# Designing a minibinder against a PPM-type phosphatase domain

The target is a PPM-type phosphatase domain-containing protein from Micrococcaceae, and its sequence may cover just one domain.

Target sequence: MTSLYLDYGYGSHVGLRRELNEDSSVVTDTLFAVADGMGGHEAGEVASSLAVQTLAEGWDAAQGLISRREIQQFIDRADVRIREATDSKAGTTLTGAALIEAENELQWLVFNIGDSRTYMFEDQELVRLTRDHSQVQEMYESGIITAEEIHNHPNRNVITRALGAGEVFDADYFSAPVNAGQRALICSDGLTGELEDGEIAEILGRGESAQETVDILIQQSLRRGGRDNVTVVVVDVKEEQQD

Starting minibinder, 69 residues: MAGLELLKSEKVKIPNNPAPYTLYYYRDLETGKIYVNPVPRFGGATIYYPMVLEKDVEKWLEKAKKYFR

Computed backbone of the complex, before any changes:
Amino acid sequence: MTSLYLDYGYGSHVGLRRELNEDSSVVTDTLFAVADGMGGHEAGEVASSLAVQTLAEGWDAAQGLISRREIQQFIDRADVRIREATDSKAGTTLTGAALIEAENELQWLVFNIGDSRTYMFEDQELVRLTRDHSQVQEMYESGIITAEEIHNHPNRNVITRALGAGEVFDADYFSAPVNAGQRALICSDGLTGELEDGEIAEILGRGESAQETVDILIQQSLRRGGRDNVTVVVVDVKEEQQD
Amino acid sequence: MAGLELLKSEKVKIPNNPAPYTLYYYRDLETGKIYVNPVPRFGGATIYYPMVLEKDVEKWLEKAKKYFR
Repeated sequence: MTSLYLDYGYGSHVGLRRELNEDSSVVTDTLFAVADGMGGHEAGEVASSLAVQTLAEGWDAAQGLISRREIQQFIDRADVRIREATDSKAGTTLTGAALIEAENELQWLVFNIGDSRTYMFEDQELVRLTRDHSQVQEMYESGIITAEEIHNHPNRNVITRALGAGEVFDADYFSAPVNAGQRALICSDGLTGELEDGEIAEILGRGESAQETVDILIQQSLRRGGRDNVTVVVVDVKEEQQD
Repeated sequence: MAGLELLKSEKVKIPNNPAPYTLYYYRDLETGKIYVNPVPRFGGATIYYPMVLEKDVEKWLEKAKKYFR
């Protein structure tokens, strides 16, 4: 009899140009997320920490597979906590995936606010599941700039949504199928600012363990410049064989 | 962990927080600086808080008492 289980790798590095790492992560048996804090010294790390702590606490209290509604409630609560703690002067991105059950089917629920990203790698194909909440993404979608202009745009780091800051946040939620052999990639923009999706896909496809793959991704980001904090989680969907 | 050498770990208890934190001390292989990764584990969840400079650990612990309950 065959069942699915998850295995993961985690890594984070301050980068070569920063003195502080403001990224936080949470991992559980079924929930995985990365938060990239912003808002100046010490305030950004409070924001990212509260986001992942709120998810961890909600997950633990639920005692089972969490629902889409529960994830939305955890994220809404995180927004409130960050605003209270930082007087709405700091915020964080949040991106990740959780196993949920919907309509008697196991699904990935992917959630995102900001420009950190969640991808799915399957059958040697990398799919970006999340949409960046960034000024350049909005410009591209409206036809003001081309896809080739995004990476080097002067405003490429300007985000349009975050938890804990701004007047209104609006996180995105996506469903995806769960299949053995998938690799979910959950990362801050310290990875995607250094490596193109094709380069990331090549590394994901080498067949190394989740942890080795994380280490290679971070190492390559540092070699390319290491300009920002880089945080990477890779989650492998595996089959358990019963003899 | 890529680019970091684990030096030691220690457990600390935060009065306002139900789970003990493991503080992992790393040497950055490029800069020689020492960073600390505070990691609580509870109920099957692991939280990786941001790494802080070793000199800032005490300040971080006070922040944790205030904000991370």

The structures and binding outcomes described here are all predictions, with no affinity measurements behind them.

The site combines the edge of a target β-sheet with a neighboring helix and loops. Binder Thr46 and Tyr48 pair through their backbones with target Val27 and Ser25. The binder's Phe42, Ile47, Tyr67 and Phe68 lie along the target helix, while its Lys59 and Lys63 meet target Glu42 and Glu45.

Each step makes one or more replacements in the parent, the best design so far, and is judged against it.

## Step 1: Asn37→Gln

Asn37→Gln is predicted to strengthen binding. In the binder's third strand, Asn37 only grazes target Tyr10, whereas Gln37 forms a hydrogen bond with it. Glutamine carries the same amide on a chain one methylene longer, and that reach probably explains the gain. Binder Tyr49 loses its hydrogen bond to target Gln53, but the variant still becomes the parent.

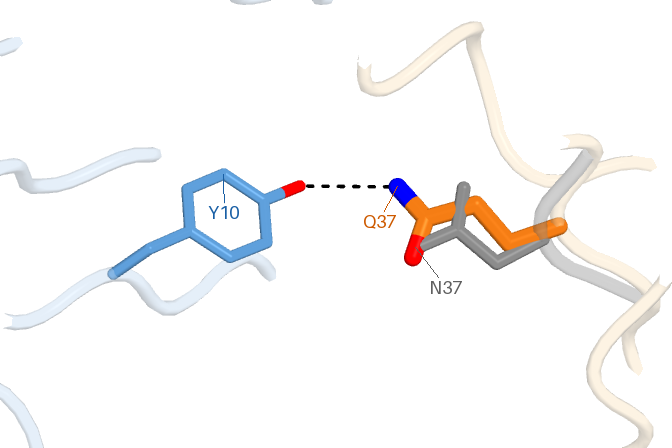
Asn37→Gln beside target Tyr10, with the old side chain in gray, the new one in orange and target residues in blue. Throughout, dashed lines are the polar contacts of just the one model drawn; some don't hold up in repeat predictions, and the text doesn't count them.

## Step 2: Tyr35→Ile/Lys59→Arg

With Tyr35→Ile/Lys59→Arg, predicted binding is unchanged. Binder Tyr35 rests against target Val14 and hydrogen-bonds to the backbone of target Glu19. Isoleucine, shorter and without a hydroxyl, makes no lasting contact. In the binder helix, Arg59 preserves the salt bridge to target Glu42. New hydrogen bonds from binder Asp28 to target His13 and binder Tyr49 to target Gln53 may offset the losses. The parent is retained.

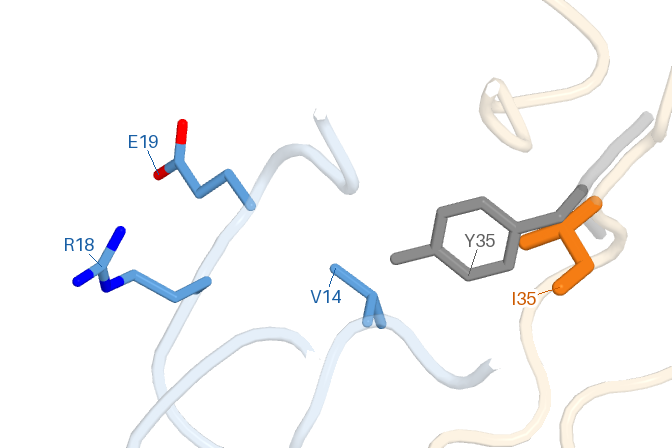
Tyr35→Ile with target Val14, Arg18 and Glu19.

## Step 3: Glu30→Arg/Phe68→Lys

Glu30→Arg/Phe68→Lys performs about as well as the parent in silico. Binder loop residue 30 stays against target Leu16, and arginine adds a hydrogen bond to that residue's backbone. Near the binder's C-terminus, Phe68 covers target Ser49 and Leu50, but the charged Lys68 leaves this patch and merely brushes target Gln53 and Arg81. The effects may cancel, or both may be small. Neither replacement is kept.

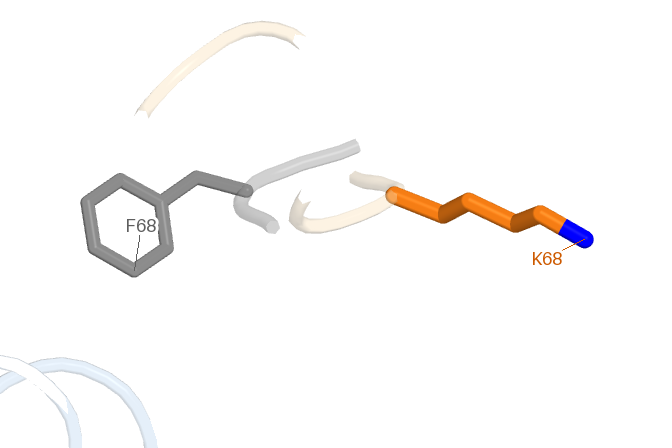
Phe68→Lys, with the old binder laid onto the new pose and no target residue near enough to draw.

## Step 4: Asp28→Thr/Lys33→His

Asp28→Thr/Lys33→His leaves expected affinity about the same. Position 28, in the binder's second strand, has only glancing contact with target His13 before and after. Binder Lys33 forms a salt bridge with target Glu19, which the shorter, mostly neutral histidine does not maintain. That bridge also disappears in steps 2 and 3 without a net penalty, suggesting that it contributes little. The parent stands.

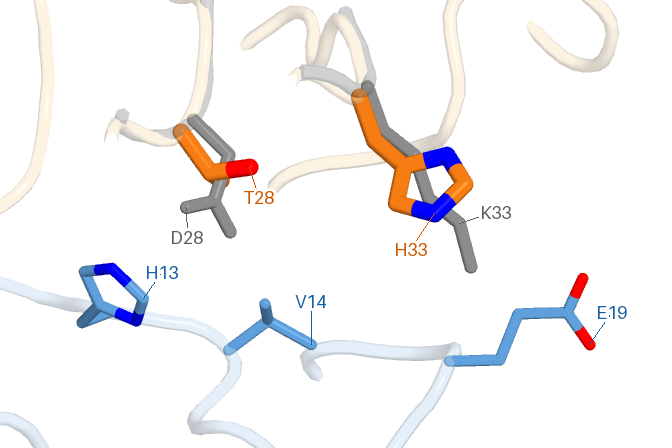
Asp28→Thr/Lys33→His with target His13, Val14 and Glu19.

## Step 5: Phe42→Arg/Lys63→Arg

Predicted binding holds steady with Phe42→Arg/Lys63→Arg. The ring of binder Phe42 lies over target Ala56 and Asp60, whereas Arg42 finds no stable partner despite the acid nearby. In the binder helix, Arg63 bridges target Glu42 and Glu45 just as lysine does, so either positive side chain appears to suit this acidic patch. The pair is not carried forward.

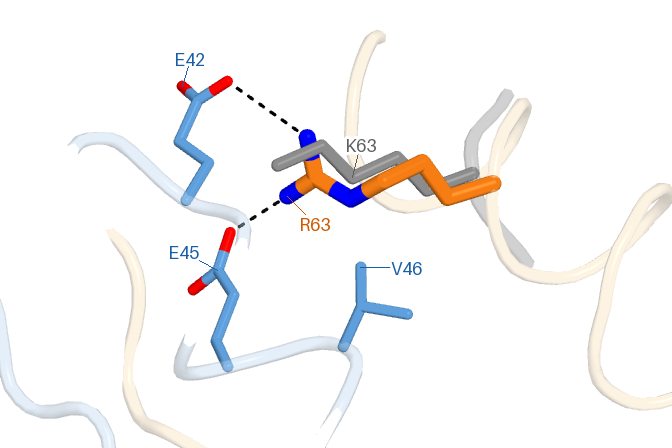
Lys63→Arg with target Glu42, Glu45 and Val46.

## Step 6: Tyr49→His/Met51→Leu

The Tyr49→His/Met51→Leu variant outperforms the parent in silico. Both positions lie in the loop after the binder's fourth strand. His49 keeps the tyrosine's contact with target Ser49 and adds a hydrogen bond to it, plausibly because the smaller ring places a polar nitrogen within reach. Met51 touches target Ser12, while the branched Leu51 settles against target His13 and Asn21. Between them, binder Pro50 also gains contact with Asn21.

A closer fit of the whole loop is a reasonable explanation, although neither replacement can be credited separately. Both join Gln37 in the new parent.

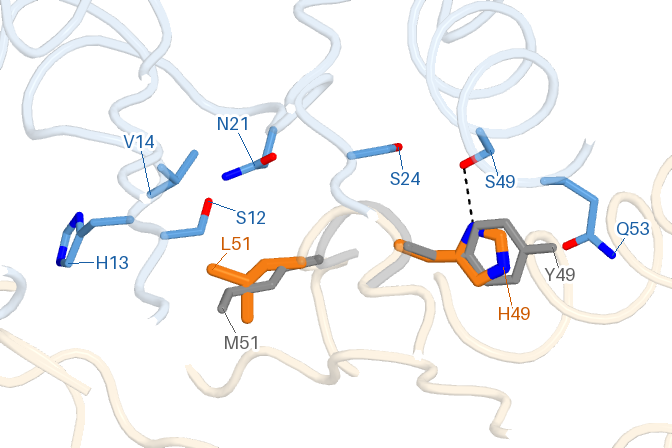
Tyr49→His/Met51→Leu among target residues including Ser12, His13, Asn21 and Ser49.

## Step 7: Gly44→Ser/Arg69→Lys

Gly44→Ser/Arg69→Lys makes no appreciable difference to predicted binding. Binder Gly44, in the loop before the fourth strand, hardly meets the target. Serine supplies a hydroxyl that hydrogen-bonds to target Asp29, and it also contacts target Trp59. The binder's terminal residue 69 stays peripheral as either arginine or lysine. The contacts do not explain why the added interactions bring no gain, and the parent is kept.

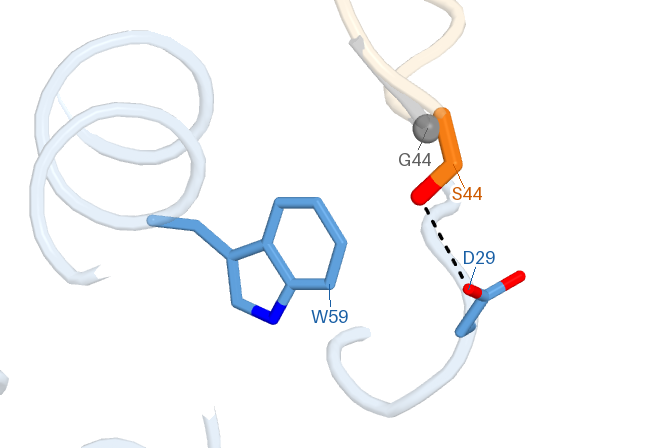
Gly44→Ser with target Asp29 and Trp59.

## Step 8: Phe42→Val

For Phe42→Val, expected affinity is unchanged. The smaller valine still touches target Glu57 and Asp60 but gives up target Ala56, which binder Ala45 now contacts. Together with step 5, this suggests that a large aromatic ring is not essential at the end of the binder's third strand. Phe42 remains in the parent.

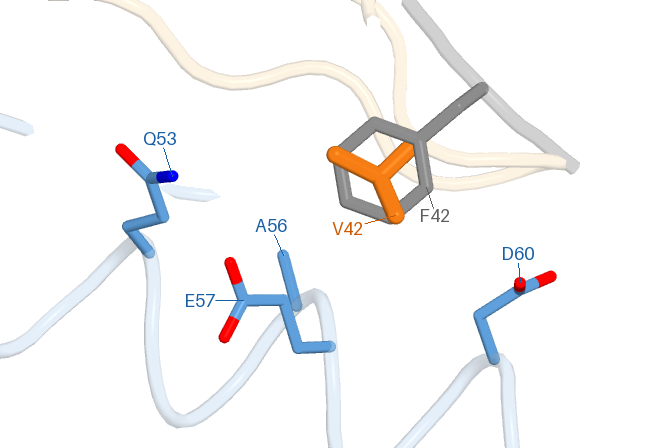
Phe42→Val with target Gln53, Ala56, Glu57 and Asp60.

## Step 9: Asp28→Gly/Pro50→Phe

Asp28→Gly/Pro50→Phe is expected to reduce affinity sharply. Binder Pro50 nestles among target Asn21, Glu22, Asp23 and Glu45. Phe50 still touches Asn21 and Glu45 and makes a backbone hydrogen bond with Asp23, but contact with Glu22 is lost, and binder Leu51 leaves target His13. Binder Gly28 loses the faint contacts that aspartate has with target His13 and Val14.

A bulky ring may fit this polar recess poorly, and removing proline frees the loop's backbone. Glycine could also destabilize the binder's second strand, so the cause is not isolated. The variant is discarded.

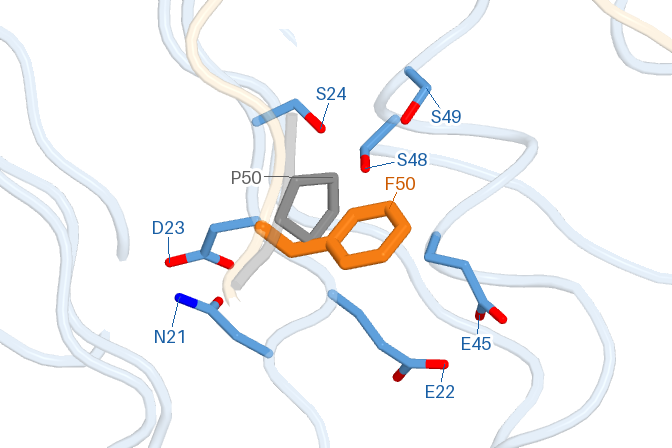
Pro50→Phe among target residues including Asn21, Glu22, Asp23 and Glu45.

## Step 10: Glu30→Met/Thr46→Ser

In silico, Glu30→Met/Thr46→Ser is level with the parent. Binder Met30 lies against target Leu16 as glutamate does, consistent with a contact that needs only an aliphatic stretch. Binder Ser46 keeps the backbone hydrogen bond to target Val27, which does not involve threonine's methyl group. Elsewhere, binder Asp28 gains a hydrogen bond to target His13, and binder Tyr48 loses its bond to target Tyr8. The parent stays.

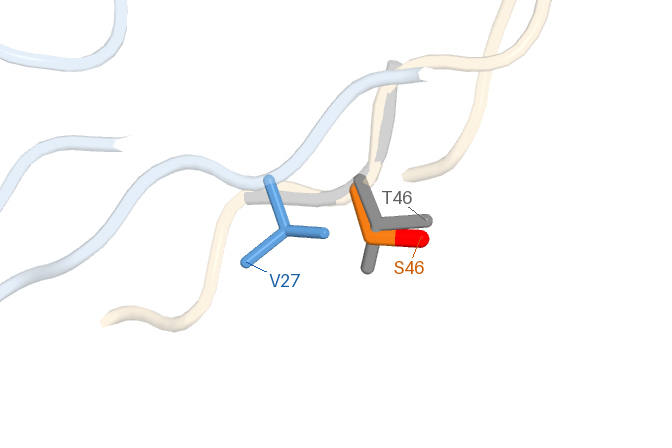
Thr46→Ser beside target Val27.

## Step 11: Leu4→Val

Leu4→Val is predicted neither to strengthen nor to weaken binding. In the binder's first strand, Leu4 leans on target His13, which the shorter valine scarcely reaches. Binder Asp28 hydrogen-bonds to that histidine instead, while binder Leu51 shifts from target His13 and Asn21 to Ser12. This region seems able to trade one set of contacts for another. Leu4 is retained.

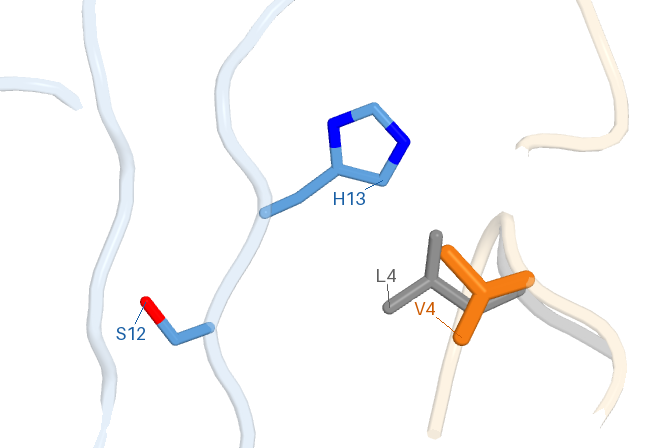
Leu4→Val with target Ser12 and His13.

## Step 12: Met1→Val/Asp28→Glu

Predicted binding is again unchanged with Met1→Val/Asp28→Glu. Binder Met1 stretches along target Tyr10, Gly11 and Ser12, whereas valine only skims target Ser12 and Asp215. Binder Glu28, longer than aspartate, lies against target His13 and hydrogen-bonds to it. One gain may balance one loss, and neither replacement is adopted.

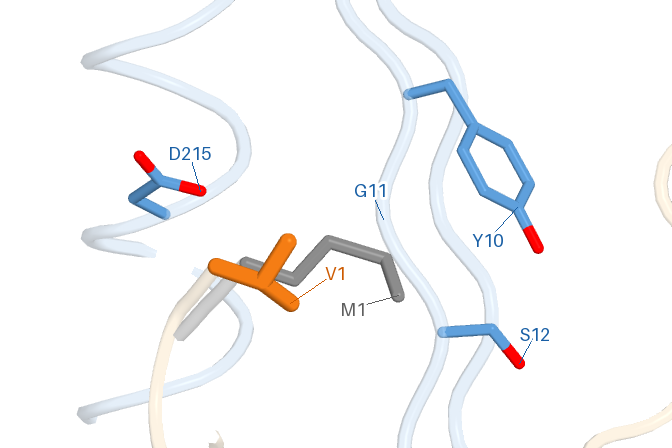
Met1→Val with target Tyr10, Gly11, Ser12 and Asp215.

## Step 13: Ile47→Asp/Pro50→Val

The Ile47→Asp/Pro50→Val variant underperforms the parent in silico by a wide margin. It has no reliably modelled binding position, so only the parent's contacts can guide interpretation. There, binder Ile47 sits between the strand-pairing residues 46 and 48 and rests against target Gln53 and Ala56. Aspartate would put a charge at this hydrophobic contact, and it favors strands less than isoleucine does.

Val50, although compact, lacks proline's backbone constraint. Steps 9 and 13 both remove Pro50, which suggests that it matters, but each includes another potentially damaging replacement. The parent is preserved.

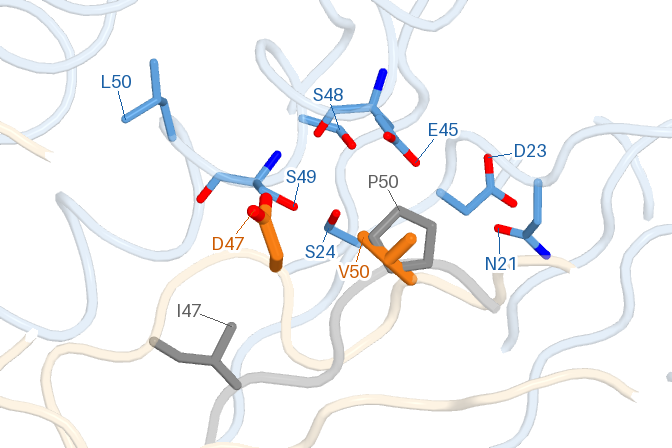
Ile47→Asp/Pro50→Val laid onto the parent's pose, near target residues including Asn21, Asp23, Glu45 and Ser49.

## Step 14: Gln37→Glu

Gln37→Glu is expected to leave affinity much as it is. Binder Glu37 keeps the hydrogen bond to target Tyr10 and also lies against that residue. Glutamate and glutamine are similar in length, and both can accept a hydrogen bond. Read alongside step 1, this suggests that reach matters more here than charge. Gln37 stays.

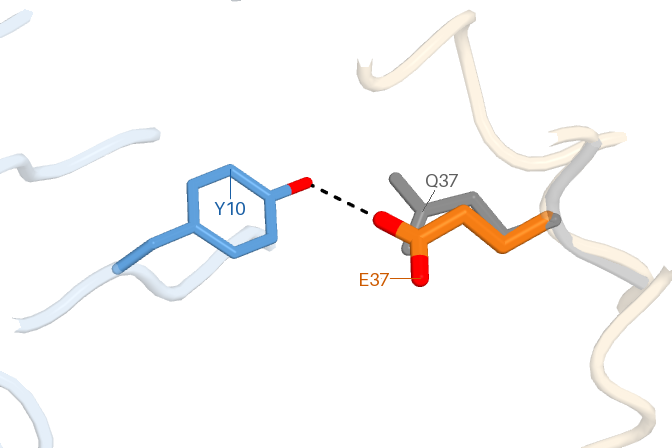
Gln37→Glu beside target Tyr10.

## Step 15: Met1→Lys/Thr46→Val

With Met1→Lys/Thr46→Val, predicted binding matches that of the parent. Binder Lys1 abandons target Tyr10, Gly11 and Ser12 and only just reaches target Asp215. Binder Ala2 loses target Gln219, while binder Asp28 gains a hydrogen bond to target His13. Binder Val46 preserves the backbone pairing with target Val27, so a hydroxyl appears unnecessary there. The parent is retained.

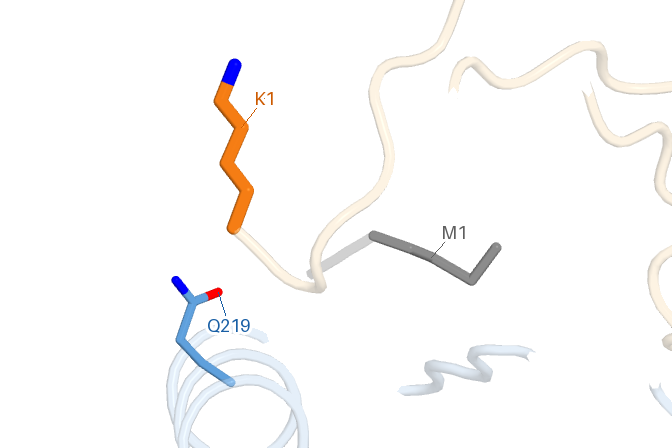
Met1→Lys near target Gln219, with the old binder laid onto the new pose.

## The resulting design

The best design comes from step 6 and carries Asn37→Gln/Tyr49→His/Met51→Leu. Its predicted binding is improved over the start, and its interface is modelled with confidence.

Final sequence: MAGLELLKSEKVKIPNNPAPYTLYYYRDLETGKIYVQPVPRFGGATIYHPLVLEKDVEKWLEKAKKYFR

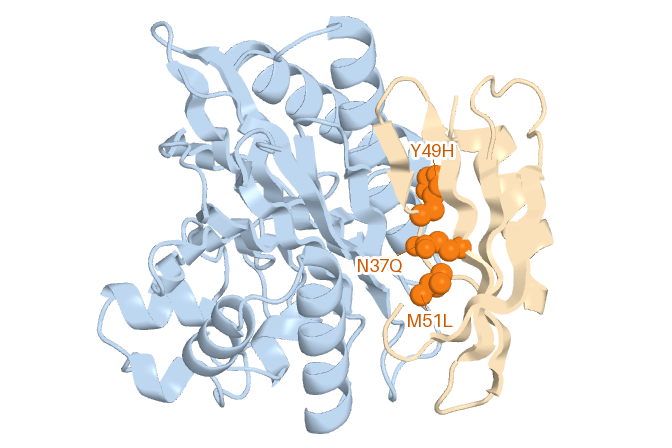
The final complex, with the target in pale blue, the binder in pale orange and side chains that differ from the start as orange spheres.

## What the predictions favor

The modelled interface centers on binder residues 46 to 51. Positions 46 and 48 pair with the target's sheet edge, and threonine, serine and valine all serve at 46. Tyr48, never replaced, also engages target Tyr8 and Tyr10. The predictions favor hydrophobic Ile47 against the target helix and the His49, Pro50, Leu51 loop against target Ser49, Asn21 and His13.

Around this core, binder position 37 prefers a polar side chain long enough to reach target Tyr10, either glutamine or glutamate. Lysine or arginine at binder positions 59 and 63 complements target Glu42 and Glu45, although neither position is tested without its charge. Binder positions 1, 4, 30, 33, 35, 42, 44, 68 and 69 appear more tolerant, and extra hydrogen bonds at the periphery do not reliably improve predicted binding.

The replacements to avoid are those that remove binder Pro50, put a charge at position 47 or place glycine in the strand at position 28, bearing in mind that each appears here only in combination.